# Nanobody variants against an Actinomycetes peptidase

The target was a peptidase from Actinomycetes, and the sequence used may represent a single domain of it. The binding site centred on a β-strand, together with the loop leading into it and a nearby helical surface.

Target sequence: MRARRRAARGPLALPGPLSPASVPAHRTPREEFDHLVAGVLAPLEKHFDAEPDEVEVVVEDVPLLPADWTDEVPLSNLSRRGDVALVVLYRRPLTDRCTSRVELEDRVWDVVLHRLAEVWQVSPDDLDPR

The binder was a nanobody (VHH) of 121 residues.

Starting sequence: QVQLVETGGGLVQPGGSLRLSCTASGFTSNNALENWVRQAPGKGLEWLSGIEVDDGKIYYADSVKGRFTISRDNAKNTLYLQMNSLQPDDTAVYFCARIEFITFWFWITYWGQGTQVTVSS

This is the structural model for those sequences.
């Protein structure tokens, strides 16, 4: 299995270490975003096994940029490193531009779909399960 | 087909110098930032320096300013990092990375395979 289901979901679905043992964990903002991304990826899991290029979806809080960077920061980045493409979602730029969870889910879905389409060189419509 | 190839890594004694090179091929746009990034054993990525391909604007991390010098030979499409006064904590895999600005909001980053730099007695 070259394209791993775990890579498509990432470690983002795991509860944080500060959770009380006897109570369901309250999510930090990062953990909330991680759960949101896992939900977005779930309907797309079949494509990760079927498509020719390996890809991982990862979350960073902010992009890695020079301290004196003055232009707009991106919402996402498509990185190619060795044999694996990385779709990097930037949590803070994404959350700062949205006012609701529904809006954030829609934006993350759109970003993920378009970045994966670029990796696999297909139309975003070909990937959309709806 | 685009490609980035790093060379120039190796073993060097403390206080020594190395010059890293990264040759880019297959890229058709100059709307890009070319960067050096390193990863020490067991650590995350550390951005070091970048140069805008179009206008030559240069950026440095505070941690390497004064010791490292980035430059680019536009005729050869080759990015350089001159590293001086190297110490054991400079030991890392050094990557070149080219960020292409597709839109203000969406970028594509291409990475080389990396070159090992080891600083030890």
């Amino acid at each position: 299995m070259r394209a791993r289901r775990r890579a498509a979901r990432g470690p983002l679905a795991l509860p944080g270490p500060l959770s009380p043992a006897s109570v369901p964990a309250h999510r930090t903002p990062r953990e909330e975003f991680d759960h949101l991304v896992a939900g977005v990826l779930a309907p797309l899991e079949k494509h990760f096994d079927a498509e020719p290029d390996e890809v991982e979806v990862v979350v960073e809080d902010v992009p890695l940029l020079p301290a004196d960077w003055t232009d707009e920061v991106p919402l996402s980045n498509l990185s190619r490193r060795g044999d694996v493409a990385l779709v990097v979602l930037y949590r803070r730029p994404l959350t700062d531009r949205c006012t609701s969870r529904v809006e954030l889910e829609d934006r993350v879905w759109d970003v993920v779909l378009h970045r994966l389409a670029e990796v696999w060189q297909v139309s975003p419509d070909d990937l959309d399960p709806r | 087909q685009v490609q980035l190839v790093e060379t120039g890594g190796g073993l060097v004694q403390p206080g020594g110098s190395l010059r890293l090179s990264c040759t880019a091929s297959g890229f058709t746009s100059n709307n890009a930032l070319e960067n050096w990034v390193r990863q020490a054993p067991g650590k995350g990525l550390e951005w070091l320096s970048g140069i805008e391909v179009d206008d030559g604007k240069i950026y440095y991390a505070d941690s390497v300013k004064g010791r490292f010098t980035i430059s680019r030979d536009n005729a050869k499409n080759t990015l350089y990092l001159q590293m001086n006064s190297l110490q054991p904590d400079d030991t890392a895999v050094y990557f070149c990375a080219r960020i292409e600005f597709i839109t203000f909001w969406f970028w594509i980053t291409y990475w080389g395979q990396g070159t090992q730099v080891t600083v030890s007695s």

All structures were predicted, and effects on binding were inferred from how the modelled interfaces scored, with nothing measured. Residues are numbered sequentially along each chain, not by an antibody scheme. Each variant was compared with the parent sequence, meaning the best design up to that point.

In the starting model, the binder's CDR3 ran alongside the target strand and made backbone hydrogen bonds to target Leu75, Leu78 and Arg80. Binder Trp47, Tyr59 and Phe101 lay against the target loop between Leu64 and Trp69.

## CDR3 along the target strand

The first variant combined tryptophan in place of Phe104, tyrosine in place of Phe106 and tyrosine in place of Thr109. Phe104 had only grazed target Glu72, Val73 and Pro74, while Phe106 had rested on target Arg115. Thr109 had hydrogen-bonded to the target's Asn77, paired with the backbone of Leu78 and Arg80, and touched Ser79. Predicted affinity decreased, and the mutations were dropped. The binder could not be placed reliably, so neither the cause nor the responsible mutation was clear.

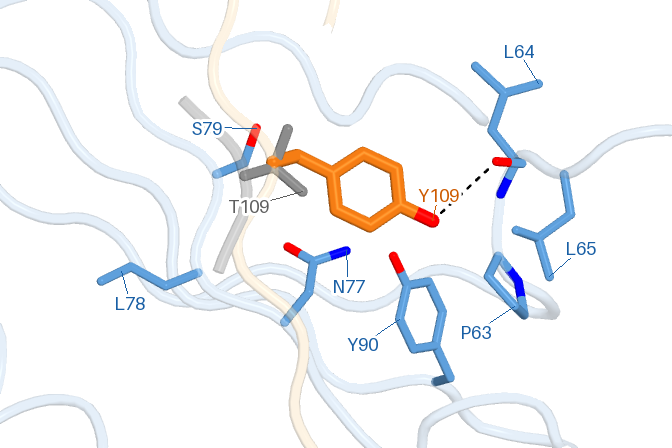
Tyrosine (orange) in place of binder Thr109 (gray), with target residues in blue, including Asn77, Leu78, Ser79 and Tyr90. The close-ups each come from a single predicted structure, whose polar contacts are dashed; a bond that most other predictions lack is treated as absent in the text.

The next variant had isoleucine in place of Trp107, which had packed against target Leu65, Trp69 and Pro74 and made a backbone hydrogen bond with Leu78. It scored above the parent sequence and replaced it. Ile107 lay against target Pro74 and Asn77, and its backbone bonded to Ser76 as well as Leu78. Binder Leu33 also gained contact with target Pro66. Isoleucine is β-branched and suits an extended backbone, and its smaller size probably let CDR3 settle more closely along the strand.

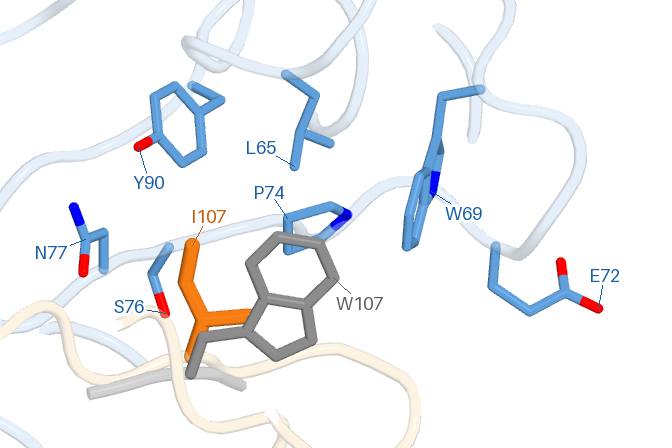
Isoleucine in place of binder Trp107, shown with target Leu65, Trp69, Pro74, Ser76 and Asn77.

## The target loop around Pro66 and Trp69

Isoleucine in place of Leu33 was tried together with serine in place of Lys57 and methionine in place of Phe101. Leu33 had contacted target Pro66, Lys57 had brushed target Thr70, and Phe101 had leaned on target Trp69. The variant scored far below the parent sequence and was set aside. No dependable binding mode emerged. Loss of the aromatic pairing with Trp69 may have contributed, but the three mutations were not separated.

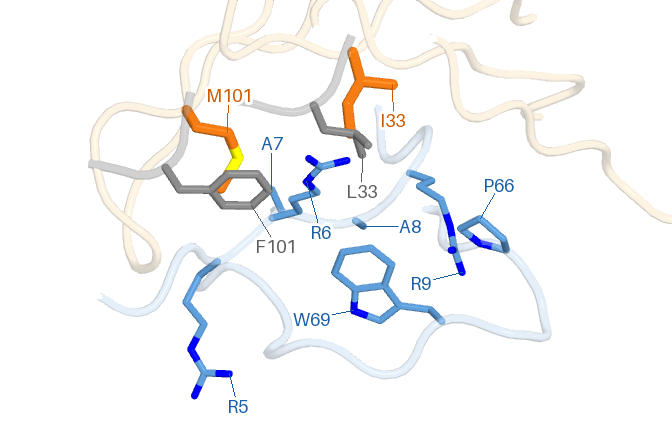
Isoleucine in place of binder Leu33 and methionine in place of Phe101, with target Pro66, Trp69 and the stretch from Arg5 to Arg9.

In CDR2, methionine was put in place of Glu52, whose negative charge had sat near that of target Asp71. Predicted affinity was essentially unchanged, so glutamate stayed. Met52 packed against target Trp69 and removed the pairing of like charges. Apparently these changes were worth little, or were offset by something the contacts did not show.

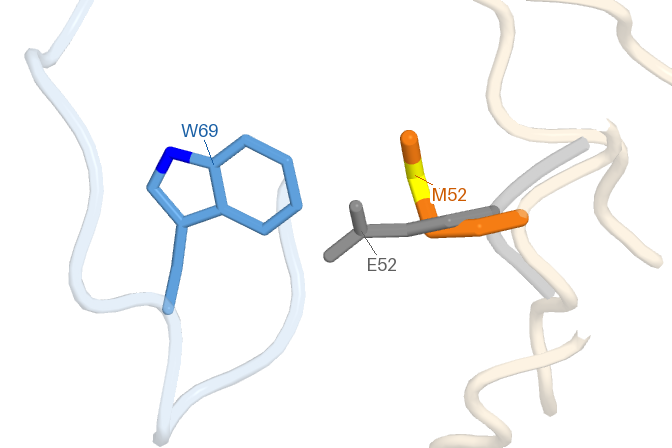
Methionine in place of binder Glu52, beside target Trp69.

## CDR3 between the strand and the helix

Another variant placed threonine at the position of Phe106, whose ring in the parent sequence lay against Ser76, Asn77 and Leu78 of the target strand and Arg115 of the target helix. Predicted affinity decreased sharply, and phenylalanine was retained. The complex could not be modelled with confidence. A small, polar side chain probably could not fill the space between strand and helix.

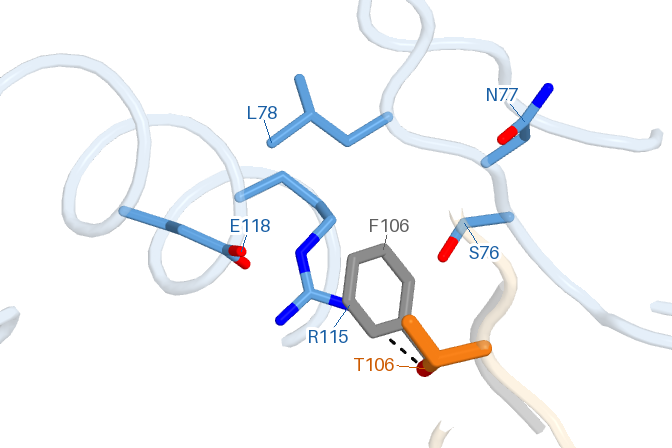
Threonine in place of binder Phe106, with target Ser76, Asn77, Leu78, Arg115 and Glu118.

Leucine in place of Phe106 put an aliphatic side chain where the ring had met those same target residues. This variant scored far below the parent sequence and was discarded. Its binding orientation was also uncertain. Taken with the threonine result, this suggested that hydrophobicity alone was insufficient and that the size or flat face of the ring mattered.

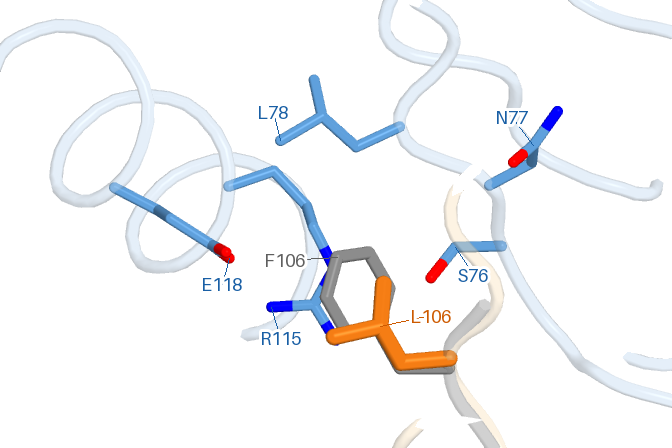
Leucine in place of binder Phe106, with target Ser76, Asn77, Leu78, Arg115 and Glu118.

The following variant carried methionine in place of Phe101, leucine in place of Phe106 and leucine in place of Tyr110. These rings had touched the target at Trp69, at the strand and Arg115, and at Arg80, respectively. A large decrease in predicted affinity followed, and none of the mutations was kept. There was no trustworthy structure to inspect. Leu106 had caused a large decrease by itself, so the result said little about the other two positions.

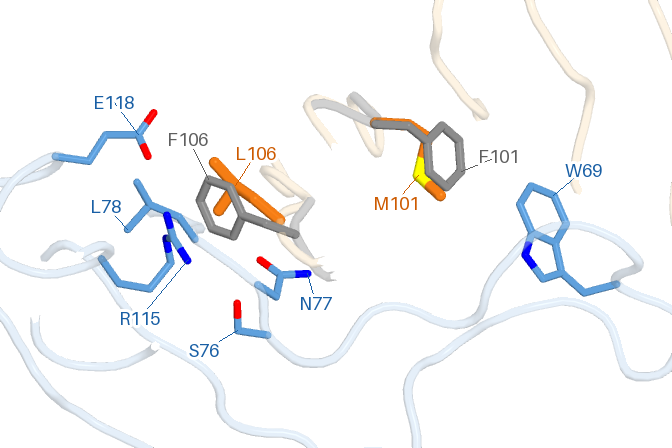
Leucine in place of binder Phe106 and methionine in place of Phe101, with target residues including Trp69, Leu78 and Arg115.

Tryptophan in place of Phe101 was then combined with tyrosine in place of Trp105 and glutamine in place of Ile107. Phe101 had contacted target Trp69. Trp105 had rested on target Leu75 and Arg97, with backbone bonds to Leu75 and Ser76, while Ile107 had rested on target Pro74 and Asn77, with backbone bonds to Ser76 and Leu78. The combination scored far below the parent sequence, which stayed as it was. The prediction left the interface unresolved. A polar residue at 107 or the altered ring sizes could each have disturbed the fit.

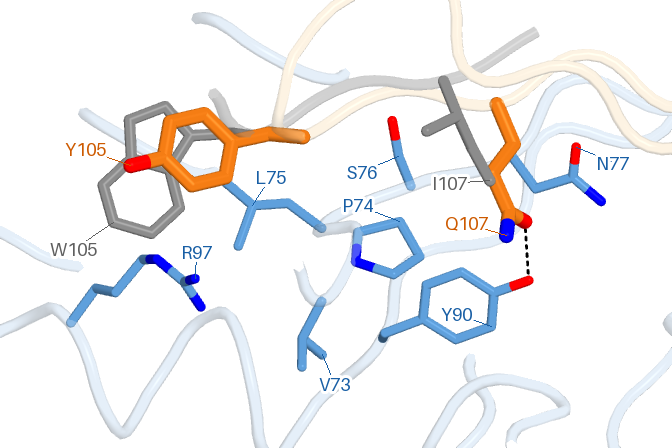
Tyrosine in place of binder Trp105 and glutamine in place of Ile107, with target Pro74, Leu75, Ser76, Asn77 and Arg97.

## Contacts at target Asp68 and Asn77

One variant had methionine in place of Tyr59, a CDR2 residue that had packed against target Pro66, Asp68 and Trp69. Predicted affinity decreased greatly, and tyrosine was kept. No convincing arrangement of the two chains was obtained. A flexible methionine was probably a poor substitute for a rigid ring next to proline and tryptophan, both common partners of aromatic side chains.

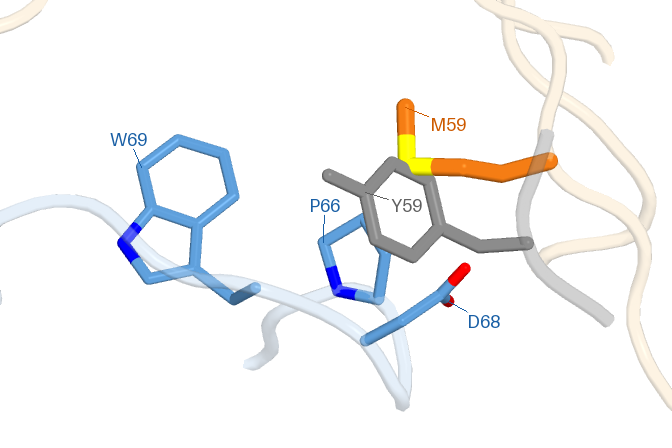
Methionine in place of binder Tyr59, with target Pro66, Asp68 and Trp69.

Glutamate in place of Tyr59 brought a charged side chain to the same loop contacts. The variant scored far below the parent sequence and was not carried forward. Its contacts could not be read reliably. Besides removing the ring, the mutation may have introduced repulsion with target Asp68.

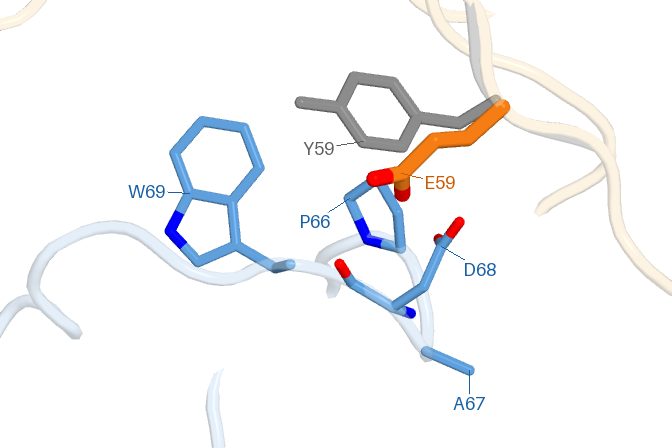
Glutamate in place of binder Tyr59, laid onto the pose of the parent sequence, with target Pro66, Ala67, Asp68 and Trp69.

Back in CDR3, valine was tried in place of Thr109, which had hydrogen-bonded to target Asn77 and paired with the backbone of Leu78 and Arg80. The result was a steep decrease in predicted affinity, so threonine remained. The binder's position on the target became uncertain. Valine has nearly the shape of threonine but lacks the hydroxyl, which pointed to the side-chain hydrogen bond with Asn77 as the likely loss.

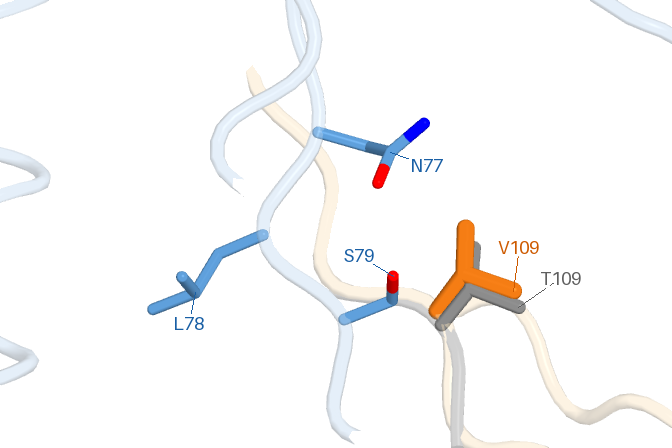
Valine in place of binder Thr109, with target Asn77, Leu78 and Ser79.

Isoleucine in place of Tyr59 offered a branched hydrophobic side chain where the ring had met target Pro66, Asp68 and Trp69. It scored far below the parent sequence and was dropped. No credible complex was predicted. With methionine, glutamate and isoleucine all faring poorly, the simplest inference was that this loop needed the broad aromatic surface of tyrosine.

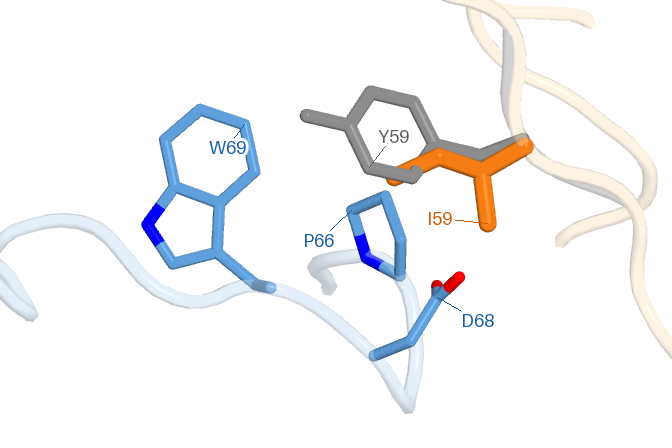
Isoleucine in place of binder Tyr59, laid onto the pose of the parent sequence, with target Pro66, Asp68 and Trp69.

## CDR3 near target Arg115

The next mutation was aspartate in place of Ile108, which had packed against target Leu78. Predicted affinity increased greatly, and this variant became the parent sequence. Asp108 formed a salt bridge with target Arg115, and the backbone of binder Ile107 gained a hydrogen bond to the same arginine. Binder Phe106 exchanged its contacts with target Asn77 and Leu78 for Val111 and His114 on the helix, while binder Phe104 lost its packing against target Glu72. Engaging Arg115 and the helix evidently outweighed any repulsion between Asp108 and the nearby target Glu118.

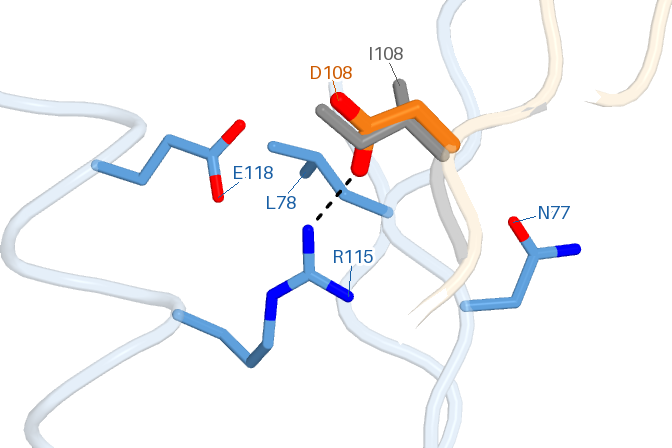
Aspartate in place of binder Ile108, with target Asn77, Leu78, Arg115 and Glu118.

Glutamine in place of Ile107 was then tested alone. The isoleucine had touched target Pro74 and Asn77, with its backbone bonded to Ser76, Leu78 and Arg115. The variant scored far below the parent sequence and was rejected. Gln107 kept all of those contacts, while binder Phe106 lost target Ser76 and binder Phe104 regained target Glu72. These shifts did not explain so large a decrease, though partly burying a polar amide may have been costly.

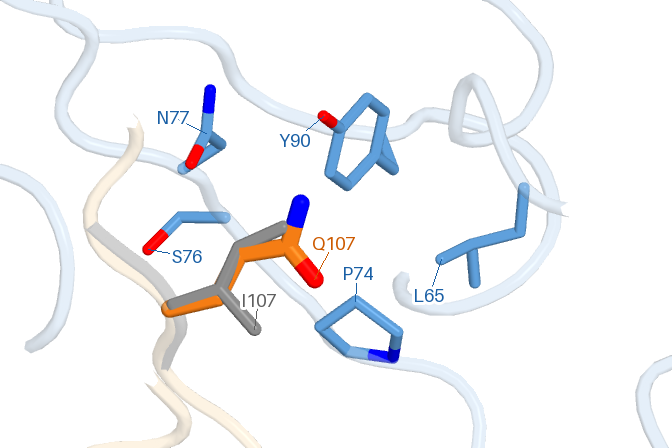
Glutamine in place of binder Ile107, with target Leu65, Pro74, Ser76, Asn77 and Tyr90.

A further variant had proline in place of Trp105, glutamate in place of Asp108 and isoleucine in place of Thr109. On the target, Trp105 had engaged Leu75, Ser76 and Arg97, Asp108 had paired with Arg115, and Thr109 had contacted the strand from Asn77 to Arg80. Predicted affinity decreased by a wide margin, leaving the parent sequence unchanged. Pro105 held only target Leu75. Glu108 made no salt bridge yet stayed near target Glu118, and Ile109 lost the hydrogen bonds to target Asn77 and Arg80. Binder Tyr110 and Trp111 also lost interactions with target Arg80 and Ser79, respectively. The strand pairing seemed to have frayed at both ends, despite some new loop contacts, and no single mutation could be blamed.

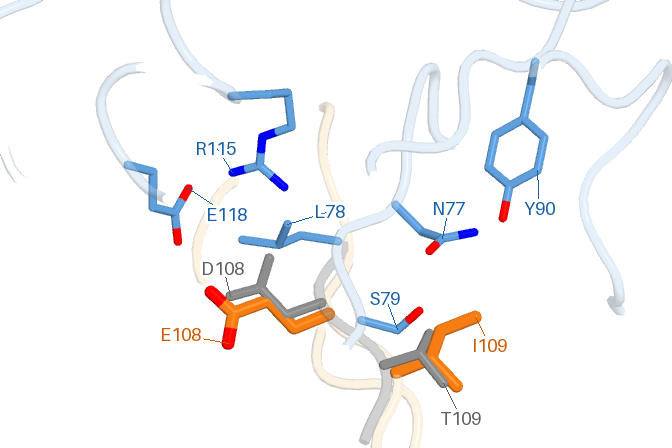
Isoleucine in place of binder Thr109 and glutamate in place of Asp108, with target Asn77, Leu78, Ser79, Arg115 and Glu118.

## The edges of the interface

Lysine in place of Glu52 was combined with aspartate in place of Phe104 and asparagine in place of Tyr110. Glu52 had made only glancing contact with target Trp69, as had Phe104 with target Glu72, Val73 and Pro74, whereas Tyr110 had lain against target Arg80. This variant scored above the parent sequence, and all three mutations were kept. Lys52 packed against target Trp69 and Asp104 against target Glu72. Asn110 hardly reached Arg80, and binder Thr109 lost its packing with target Ser79. Lysine may have suited the acidic loop, since methionine had also reached Trp69 without benefit, but its contribution was not isolated. The contacts offered no clear advantage for Asp104 or Asn110.

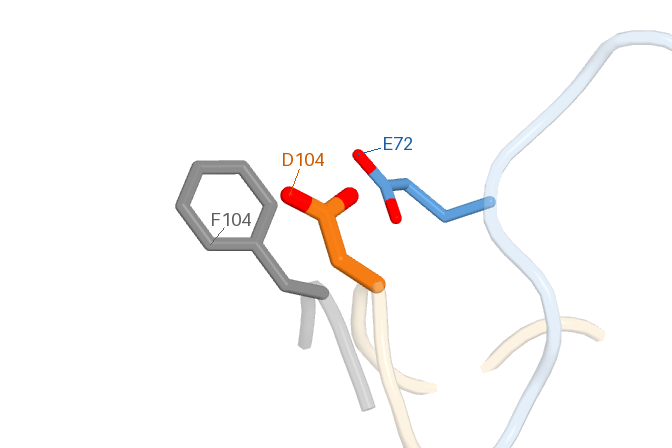
Aspartate in place of binder Phe104, beside target Glu72.

## The whole interface

The best design overall carried Lys52, Asp104, Ile107, Asp108 and Asn110. It scored far above the starting sequence, and its interface was predicted with confidence.

Final sequence: QVQLVETGGGLVQPGGSLRLSCTASGFTSNNALENWVRQAPGKGLEWLSGIKVDDGKIYYADSVKGRFTISRDNAKNTLYLQMNSLQPDDTAVYFCARIEFITDWFIDTNWGQGTQVTVSS

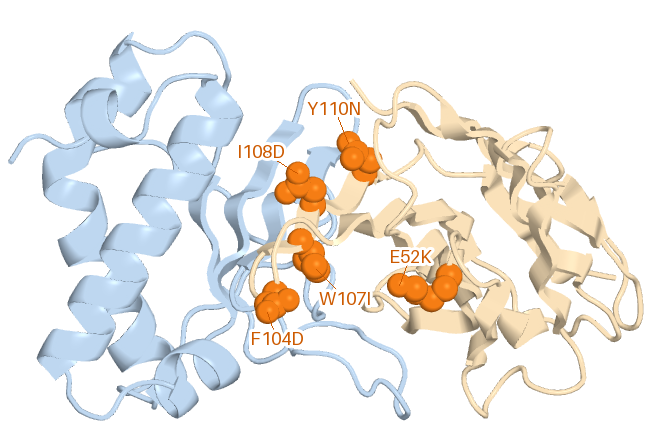
The whole final complex, with the target in pale blue, the binder in pale orange and the side chains that differ from the start as orange spheres.

The predictions favored a binder that paired its backbone with the target from Leu75 to Arg80, using Trp105, Ile107, Thr109 and framework Trp111. Along this stretch they preferred a compact hydrophobic side chain at 107 and a hydroxyl-bearing threonine at 109, facing target Asn77. Toward the helix, they favored a phenyl ring at 106 and aspartate at 108 to pair with target Arg115. On the loop, they favored tyrosine at 59 against target Pro66, Asp68 and Trp69. Binder Leu33, Trp47 and Phe101 also covered that loop, although their individual importance was untested.

The changes to avoid, by these predictions, were non-aromatic residues at binder positions 59 and 106, glutamine or a bulky tryptophan at 107, and a purely hydrophobic side chain at 109. The peripheral positions 52, 104 and 110 accepted charged or polar residues when changed together.